User: What surface does the binder cover, and what are we starting from?

Model: It covers a patch of loops and neighboring helices, with aromatic, polar and acidic side chains, on an ADP-ribosylglycohydrolase from Bacillota. All structures and binding changes here are computational predictions, not observations.

User: The target sequence is MRSRIESAVLGFCAGDALGVPAEFKPRETLDLDPVKEMTGYGTHHQPPGTWSDDSSLMFCLMESLIIQEKIDLYDLADRFGNWLEHGDWTPHGVVFDVGIATRKAIQNYREDAIPPELAGGAGEFSNGNGSLMRILPLAFFLRNKELESRIESVAQVSSVTHRHPVSIIACLLYTEIAIHLLDGDPLPDSISKAVETIGGMNLHNEDLQPFSRILNGEISKLKREEIQSSGYVVHTLEASLWCLLTSGSFEEAVLKAVNLGEDTDTTGAVTGGLAGLIYGLDRVPEVWVTALARLDDIKALCTRFNRLISAS

The starting design, a 71-residue minibinder, is MSEKAEAIASSAKHFLKLNGKTSIKREDLKEFIMEFFNKPEDEAEDYADEILEEYGTEYDGIRFIDFENKK

This is the structural model for those sequences.
């Protein structure tokens, strides 16, 4: 279990950090000068190995679970607020990037005293990837829980920043895929089982419609030009699954994800988390891992998280 | 259109398709850009206007983008 946790978390962080220098660049720009290695500086002017809010918020979730030994939405929302205001769990002590929906949700909680389960937006455009990008630890924490408990827990944790049904469904698909990968299923089978779980729920057709290409098993057949990489959560989930299904290595999958352009750190991180589970840490380029800011702190957090998961 | 406006337009077109829609109001495209491309409002306004110039239409005084209706 410890090596599986480290593989997922370090794979996620490597994908995140690989994408940070390229974030918001159009695909056409990257096609002329693709990301090939852990470089840095680019868009956010950060040193090589600098991860972003994706990894920061995932670490906040891991630490909340470790300390509370349960899902405590007030503790989690407090940690997100401390991240934003004090730089807790940042690579260099400061926040350099934050999504609009995440900032608004933190303000709702801290400034307007809105309960954390209601702090996230649910409006028409409140369906970004900002909860998907931090949900991965729940695959480990919820693995042995009953399905109804897993569904409720994922919805609650997403809702701290993202209450839109589309964001919640994306988080549930990702978490269920990760759980099946942990059970030893190949990726295609893991996706099929997650899709079956969604099909067994009483969800509104309008909330399912955006996922039609995932639900119908079409993703691996898509061409690159049919894959979008914006901050819309369905774009992110489709792109990550496409990269994984059309690649044969951790490096290939994560570079493919980052070179899609636009939301490169999140597409890279979401891909890298599952790629870490599929291929294992020994298949992640060592130079990408050793470059990560605060690597010893991340490994220590993984050790603490493994103690929690192993005691459950 | 600029490269970034083209990327935004492509993403918005696919977003509409996935959601069973064929057009989007100019003001909704602005919000799409702010949320999913993390742009400040003034930049989102400018990109929305670039896209409107190529795909824009007007109905009952409301400006829309319709990617099937290129000018």
């Amino acid at each position: 279990m410890r090596s599986r946790i480290e593989s997922a978390v370090l794979g996620f962080c490597a994908g995140d950090a690989l994408g940070v220098p390229a974030e918001f660049k159009p695909r056409e720009t990257l096609d002329l000068d693709p990301v090939k290695e852990m470089t840095g500086y680019g868009t956010h002017h950060q040193p090589p190995g600098t991860w972003s809010d994706d990894s920061s918020l995932m670490f906040c979730l891991m630490e909340s679970l470790i300390i509370q030994e349960k899902i405590d939405l007030y503790d989690l929302a407090d940690r997100f607020g401390n991240w934003l205001e004090h730089g807790d769990w940042t690579p260099h002590g400061v926040v350099f990037d934050v999504g609009i929906a995440t900032r608004k949700a933190i303000q709702n909680y801290r400034e307007d005293a809105i309960p954390p389960e209601l702090a996230g937006g649910a409006g028409e455009f409140s369906n970004g990837n900002g909860s998907l990008m931090r949900i991965l630890p729940l695959a480990f924490f919820l693995r042995n829980k009953e399905l109804e408990s897993r569904i409720e827990s994922v919805a609650q944790v997403s809702s701290v920043t993202h209450r839109h049904p589309v964001s919640i469904i994306a988080c549930l698909l990702y978490t269920e895929i990760a759980i099946h990968l942990l059970d030893g299923d190949p990726l295609p089978d893991s996706i099929s089982k997650a899709v079956e779980t969604i099909g067994g729920m009483n969800l509104h057709n309008e909330d399912l419609q955006p996922f039609s290409r995932i639900l119908n098993g079409e993703i691996s057949k898509l061409k690159r030009e049919e894959i979008q990489s914006s901050g819309y959560v369905v774009h992110t989930l489709e792109a990550s699954l496409w990269c994984l299904l059309t690649s044969g290595s951790f490096e290939e999958a994560v570079l493919k994800a980052v070179n899609l352009g636009e939301d490169t750190d999140t597409t890279g991180a979401v891909t890298g988390g599952l790629a870490g589970l599929i291929y294992g840490l020994d298949r992640v380029p060592e130079v990408w891992v050793t470059a990560l800011a605060r690597l010893d702190d991340i490994k220590a957090l993984c050790t603490r998280f493994n103690r929690l998961i192993s005691a459950s | 259109m600029s490269e970034k406006a083209e990327a935004i337009a492509s993403s918005a077109k696919h977003f509409l398709k996935l959601n069973g829609k064929t057009s989007i109001k100019r003001e909704d495209l602005k919000e799409f850009i702010m949320e999913f491309f993390n742009k400040p409002e003034d930049e989102a306004e400018d990109y929305a206007d670039e896209i409107l110039e190529e795909y824009g239409t007007e109905y009952d005084g409301i400006r829309f983008i319709d990617f099937e209706n290129k000018k």

The first round puts tyrosine in place of the binder's Lys4 and arginine in place of Phe32. What happens?

Model: The pair is predicted to be severely damaging. Lys4, in the first helix, rests against the target's Pro26, and Phe32, in the second, against its Phe125. The variant has no reliable placement, so neither mutation can be singled out.

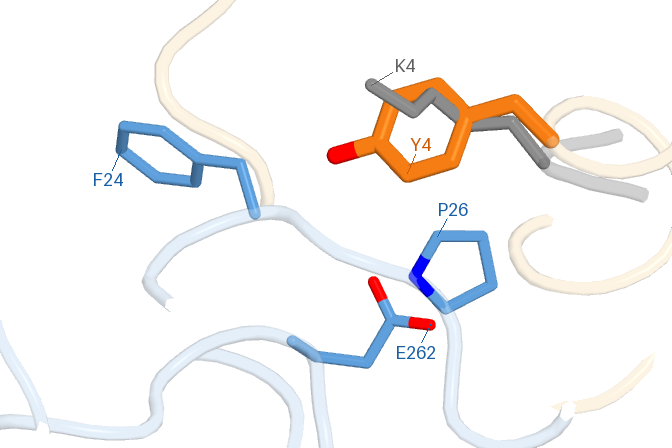
Tyrosine in place of Lys4 near the target's Phe24, Pro26 and Glu262, with the old side chain gray, the new one orange and target residues blue. These views use one predicted model apiece and draw its polar contacts as dashes; the discussion ignores those that don't recur across predictions.

User: What about leucine in place of Ala7, with tyrosine in place of Phe37?

Model: This is predicted to bind much worse. Leu7 presses against the target's Pro26 and Glu262, which alanine only grazes. Tyr37 keeps the contacts with the target's Ser230 and Glu262 and adds a hydrogen bond to the latter. However, the binder's Glu3 loses its hydrogen bond to Thr29, and Ser10 and Ser11 lose side-chain bonds to Gln228. The added bulk may displace the first helix.

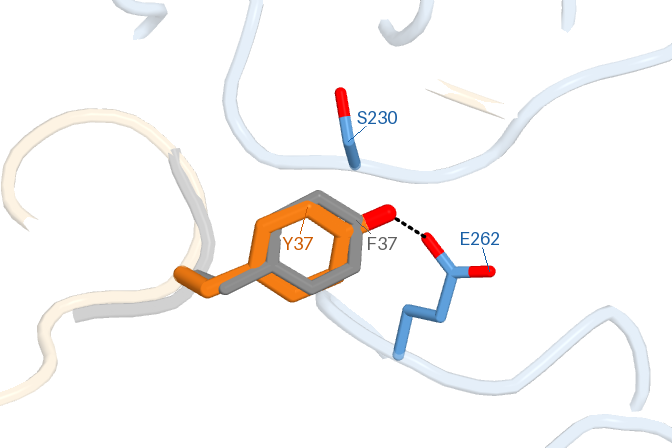
Tyrosine in place of Phe37, beside the target's Ser230 and Glu262.

User: And leucine in place of Phe15, with tyrosine in place of Leu18?

Model: The predicted effect is strongly negative. Both sit in the first helix, Phe15 against the target's Phe125 and Tyr232, and Leu18 against its Pro210 and Val234. Reshaping this hydrophobic face leaves no trustworthy model of the complex, and either mutation could be responsible.

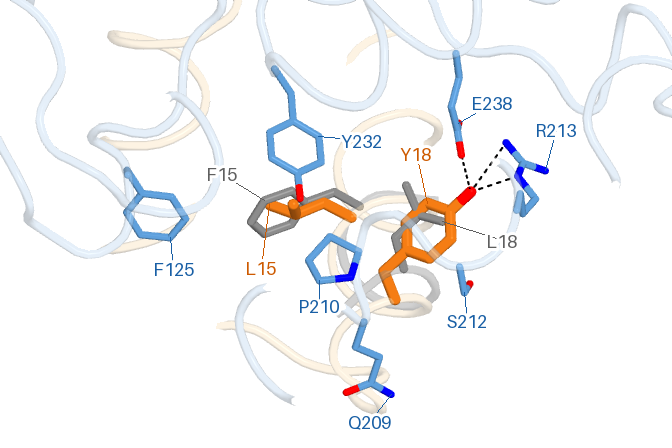
Leucine in place of Phe15 and tyrosine in place of Leu18, with target residues including Phe125, Pro210 and Tyr232.

User: How does arginine in place of Lys71 fare?

Model: It is predicted to be tolerated, with no real gain. Neither side chain at the binder's tail end stays in touch with the target. The starting design remains the best design so far.

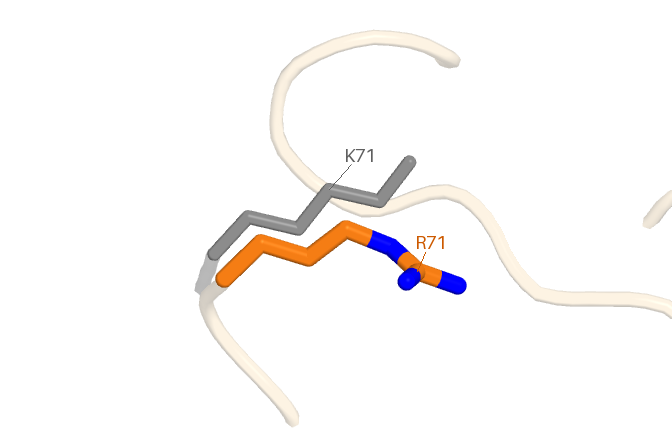
Arginine in place of Lys71, with no target residue near enough to draw.

User: What does aspartate in place of Phe15 do?

Model: It is expected to reduce affinity sharply. A short, charged side chain replaces the ring lying against the target's Phe125 and Tyr232, and no dependable binding arrangement emerges. Burying a carboxylate among aromatic rings is probably costly.

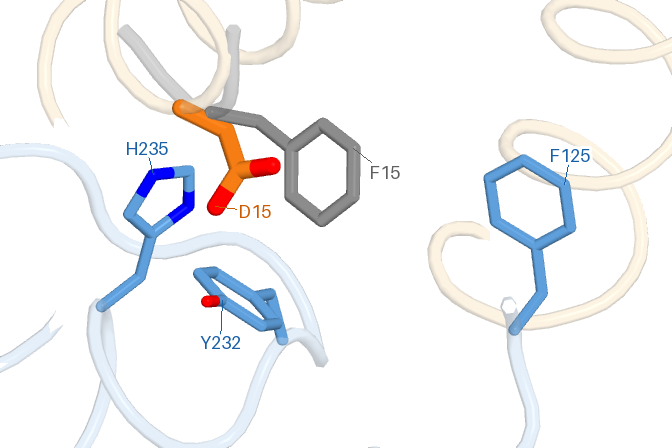
Aspartate in place of Phe15, laid onto the earlier design's pose, with the target's Phe125, Tyr232 and His235.

User: Next, threonine in place of Ile24 and leucine in place of Phe37?

Model: Together they are computed to be highly unfavorable. The binder's loop residue Ile24 touches the target's Phe125, while Phe37 lies against its Ser230 and Glu262. Both replacements offer less nonpolar surface, which may matter, but the variant's position is too uncertain to trace its contacts.

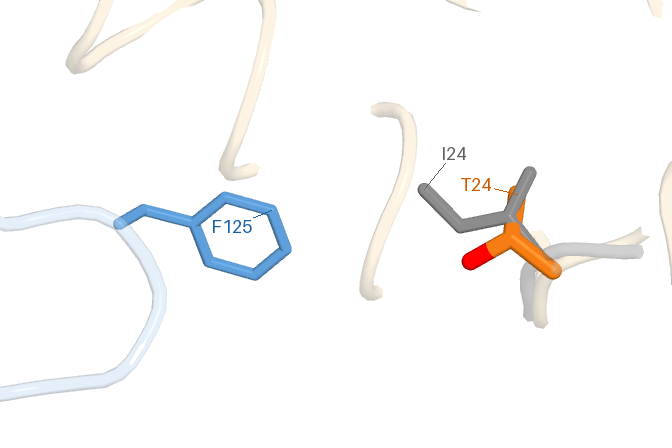
Threonine in place of Ile24, laid onto the earlier design's pose, near the target's Phe125.

User: What about methionine in place of Asp28?

Model: It is predicted to bind worse. The binder's Asp28, in the second helix, touches the target's Phe125 and sits near its similarly charged Glu124. Methionine keeps the contact and removes the repulsion, so the contacts do not explain the decline.

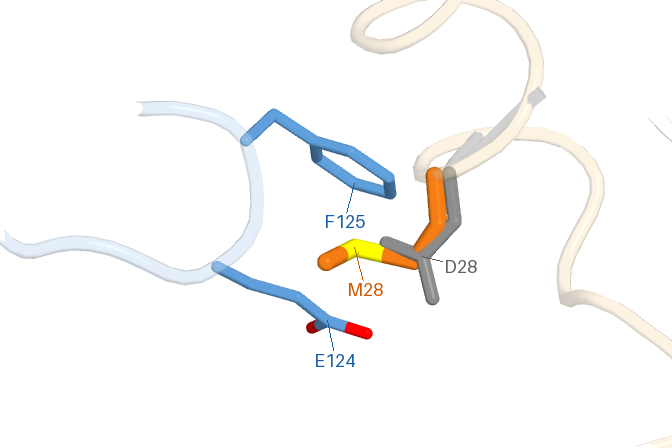
Methionine in place of Asp28, beside the target's Glu124 and Phe125.

User: And serine in place of Glu3, with isoleucine in place of Phe32?

Model: The combination is computed to be about neutral. Ser3 avoids the repulsion from the target's Glu28 but gives up the hydrogen bond to its Thr29. Ile32 still meets the target's Phe125, although the binder's Glu35 and Phe36 lose touch with that ring, and Glu35 also leaves Ile100. Gains and losses may cancel, and neither mutation is kept.

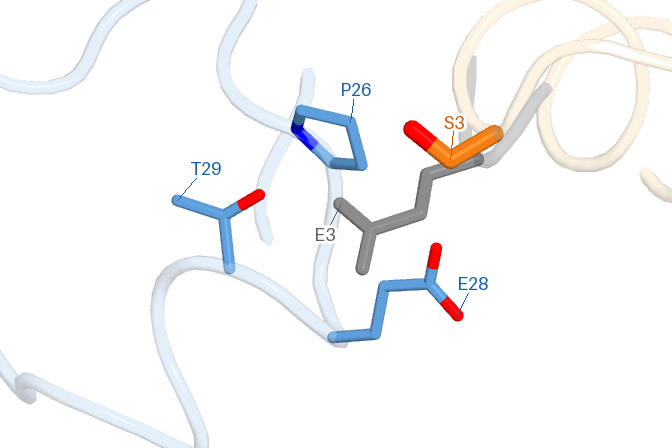
Serine in place of Glu3, near the target's Pro26, Glu28 and Thr29.

User: What happens with lysine in place of Asn38?

Model: Predicted binding is essentially unchanged. Asn38, just past the second helix, touches the target's Phe24 and hydrogen-bonds to its Asp97. Lysine still meets Phe24 and forms salt bridges with the target's Glu23 and Asp97. Shedding water from these charges may offset their attraction. Asn38 stays.

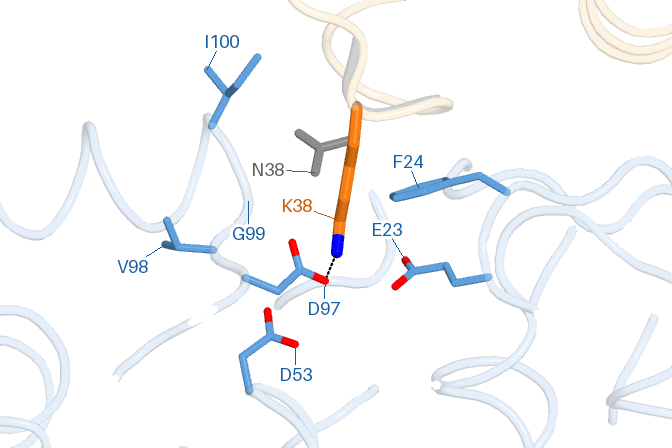
Lysine in place of Asn38, among target residues including Glu23, Phe24 and Asp97.

User: How about serine in place of Ala7?

Model: This is predicted to be advantageous, and it becomes the best design so far. Where alanine only brushes the target's Pro26 and Glu262, serine hydrogen-bonds to Glu262. The binder's His14 also gains a hydrogen bond to Gln228, while Glu35 loses contact with Ile100. A hydroxyl seems to suit this spot because it reaches the carboxylate with little added bulk.

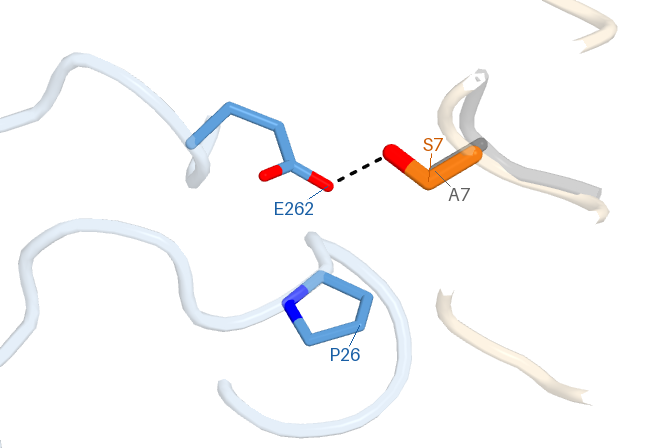
Serine in place of Ala7, beside the target's Pro26 and Glu262.

User: With Ser7 carried forward, what does arginine in place of Lys21 do?

Model: The predicted effect is negligible. Either side chain reaches from the binder's loop to form a salt bridge with the target's Glu124, so Lys21 stays.

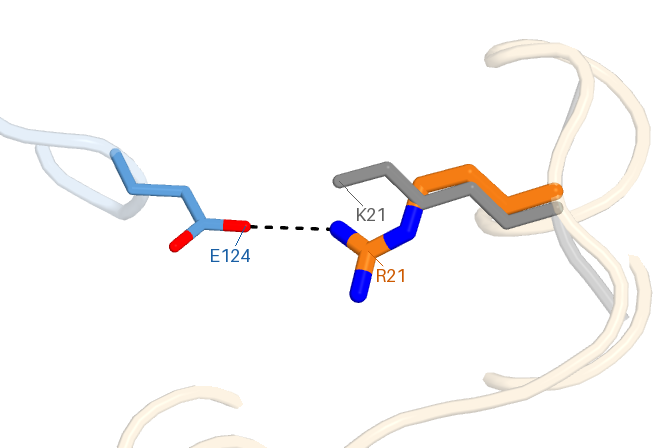
Arginine in place of Lys21, next to the target's Glu124.

User: And valine in place of Phe15?

Model: It is computed to be unfavorable. Valine still touches the target's Tyr232 but no longer its Phe125. The binder's His14 trades its hydrogen bond to Gln228 for bonds to Arg213 and His235, Ser11 loses its backbone bond to Gln228, and Leu18 leaves Val234. Along with the leucine and aspartate variants, this suggests a large ring is needed to span the target's aromatic side chains.

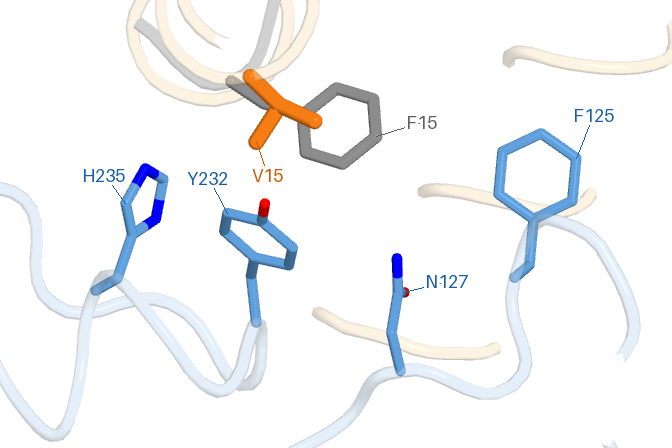
Valine in place of Phe15, with the target's Phe125, Asn127, Tyr232 and His235.

User: What about arginine in place of Lys21, with glutamine in place of Phe37?

Model: The pair is expected to reduce affinity greatly. Arg21 keeps the salt bridge to the target's Glu124, but Gln37 only skims its Phe24, Ser230 and Glu262. The binder's Glu3 and His14 lose hydrogen bonds to Thr29 and Gln228, though Leu18 gains contact with Pro210. Since Arg21 alone is neutral, losing the snug fit of Phe37 is the likely cause.

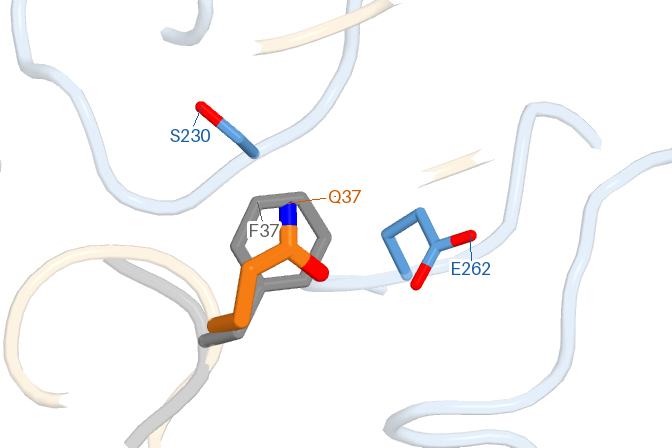
Glutamine in place of Phe37, near the target's Ser230 and Glu262.

User: Next, serine in place of His14 and arginine in place of Lys71?

Model: This is predicted to bind better, and both mutations enter the best design so far. In the first helix, Ser14 still touches the target's Gln228, but its hydrogen bond goes to His235, whereas histidine's goes to Gln228. The binder's Lys4 gains contact with Glu262, and Leu18 loses Val234. Arg71 has no lasting contact and was neutral alone, so serine probably supplies the benefit, perhaps by letting the helix settle more comfortably.

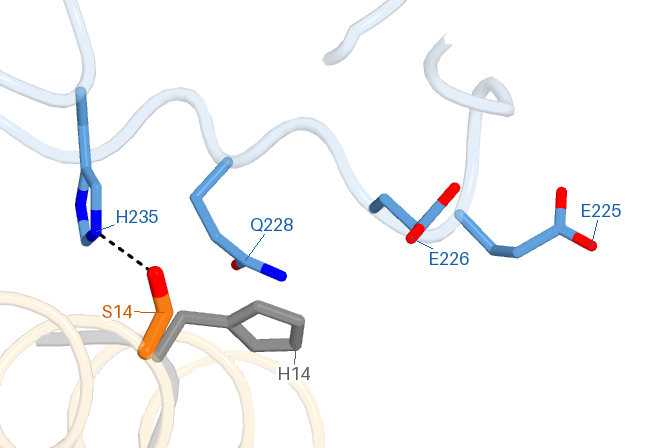
Serine in place of His14, with the target's Glu225, Glu226, Gln228 and His235.

User: On this background, how does arginine in place of Lys21 fare?

Model: It is predicted to be tolerated, without improvement. The salt bridge to the target's Glu124 persists, and the binder's Glu3 comes near the target's negative Glu28. Lysine is retained.

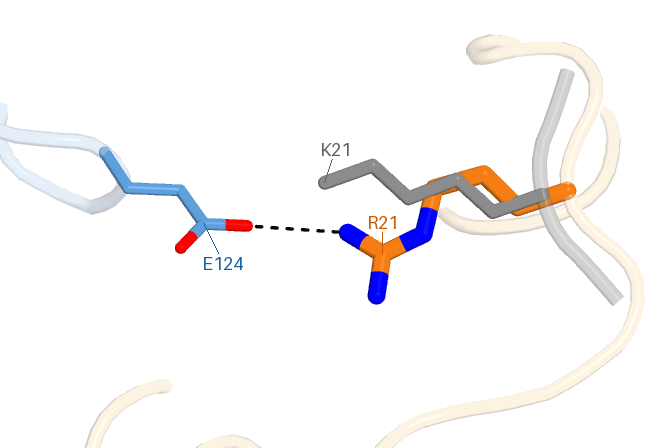
Arginine in place of Lys21, with the target's Glu124.

User: What if arginine in place of Lys21 comes with asparagine in place of Asp28?

Model: The computed result is about the same, so neither is kept. Arg21 pairs with the target's Glu124, while Asn28 keeps touching its Phe125 and removes the repulsion from Glu124. Neither asparagine nor methionine brings a gain, suggesting that this repulsion costs little.

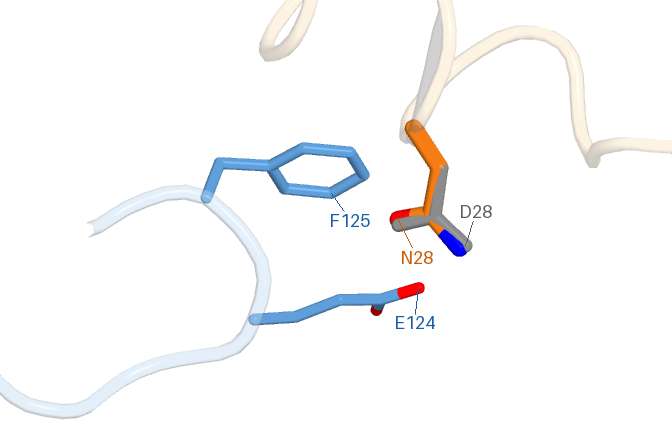
Asparagine in place of Asp28, beside the target's Glu124 and Phe125.

User: And alanine in place of Glu3?

Model: It makes little predicted difference and is not adopted. Alanine gives up the hydrogen bond to the target's Thr29 and only grazes its Pro26 and Glu28. As with serine here, that bond appears dispensable.

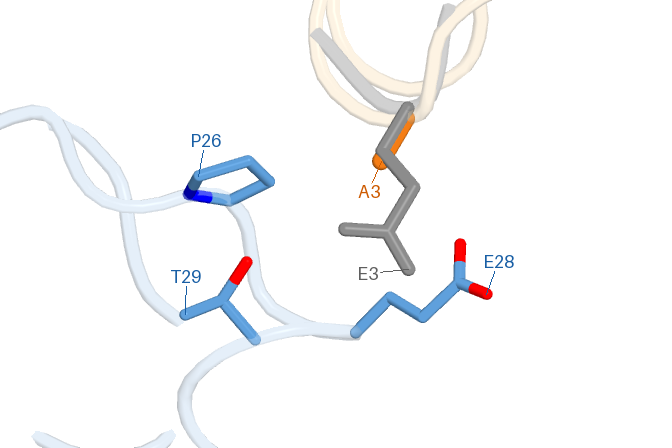
Alanine in place of Glu3, near the target's Pro26, Glu28 and Thr29.

User: Which design comes out best overall?

Model: The one carrying Ser7, Ser14 and Arg71. It is predicted to bind better than the start, with a confidently modelled interface.

Its sequence is MSEKAESIASSAKSFLKLNGKTSIKREDLKEFIMEFFNKPEDEAEDYADEILEEYGTEYDGIRFIDFENKR

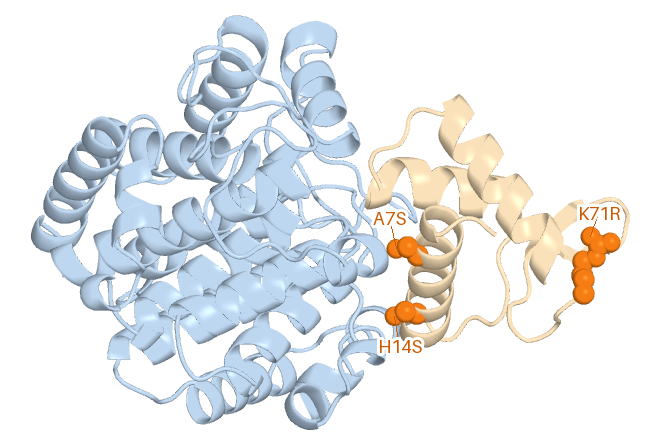
The final complex, with the target pale blue, the binder pale orange and side chains that differ from the start as orange spheres.

User: So what does this target want from a binder?

Model: The predictions favor a hydrophobic core around the target's Phe125 and Tyr232. The binder's Phe15 spans both, while Ile24 and a nonpolar residue at 32 flank Phe125. Phe36, never mutated, touches both rings and forms a backbone hydrogen bond with the target's Gly231. Phenylalanine is also favored at binder position 37, against the target's Ser230 and Glu262.

Along the first helix, they favor small hydrogen-bonding side chains: Ser7 for the target's Glu262, Ser10 and Ser11 for its Gln228, and Ser14 for its His235. At the edges, binder position 21 accepts lysine or arginine opposite the target's Glu124, and positions 3, 38 and 71 tolerate the replacements tried.

They argue against shrinking or charging Phe15, methionine at binder position 28, and replacing Phe37, though that was only tried in pairs. Bulkier residues at 4, 7 and 18, arginine at 32 and threonine at 24 also call for caution, although each appears only alongside another mutation. An extra salt bridge or a removed repulsion does not by itself ensure better predicted binding.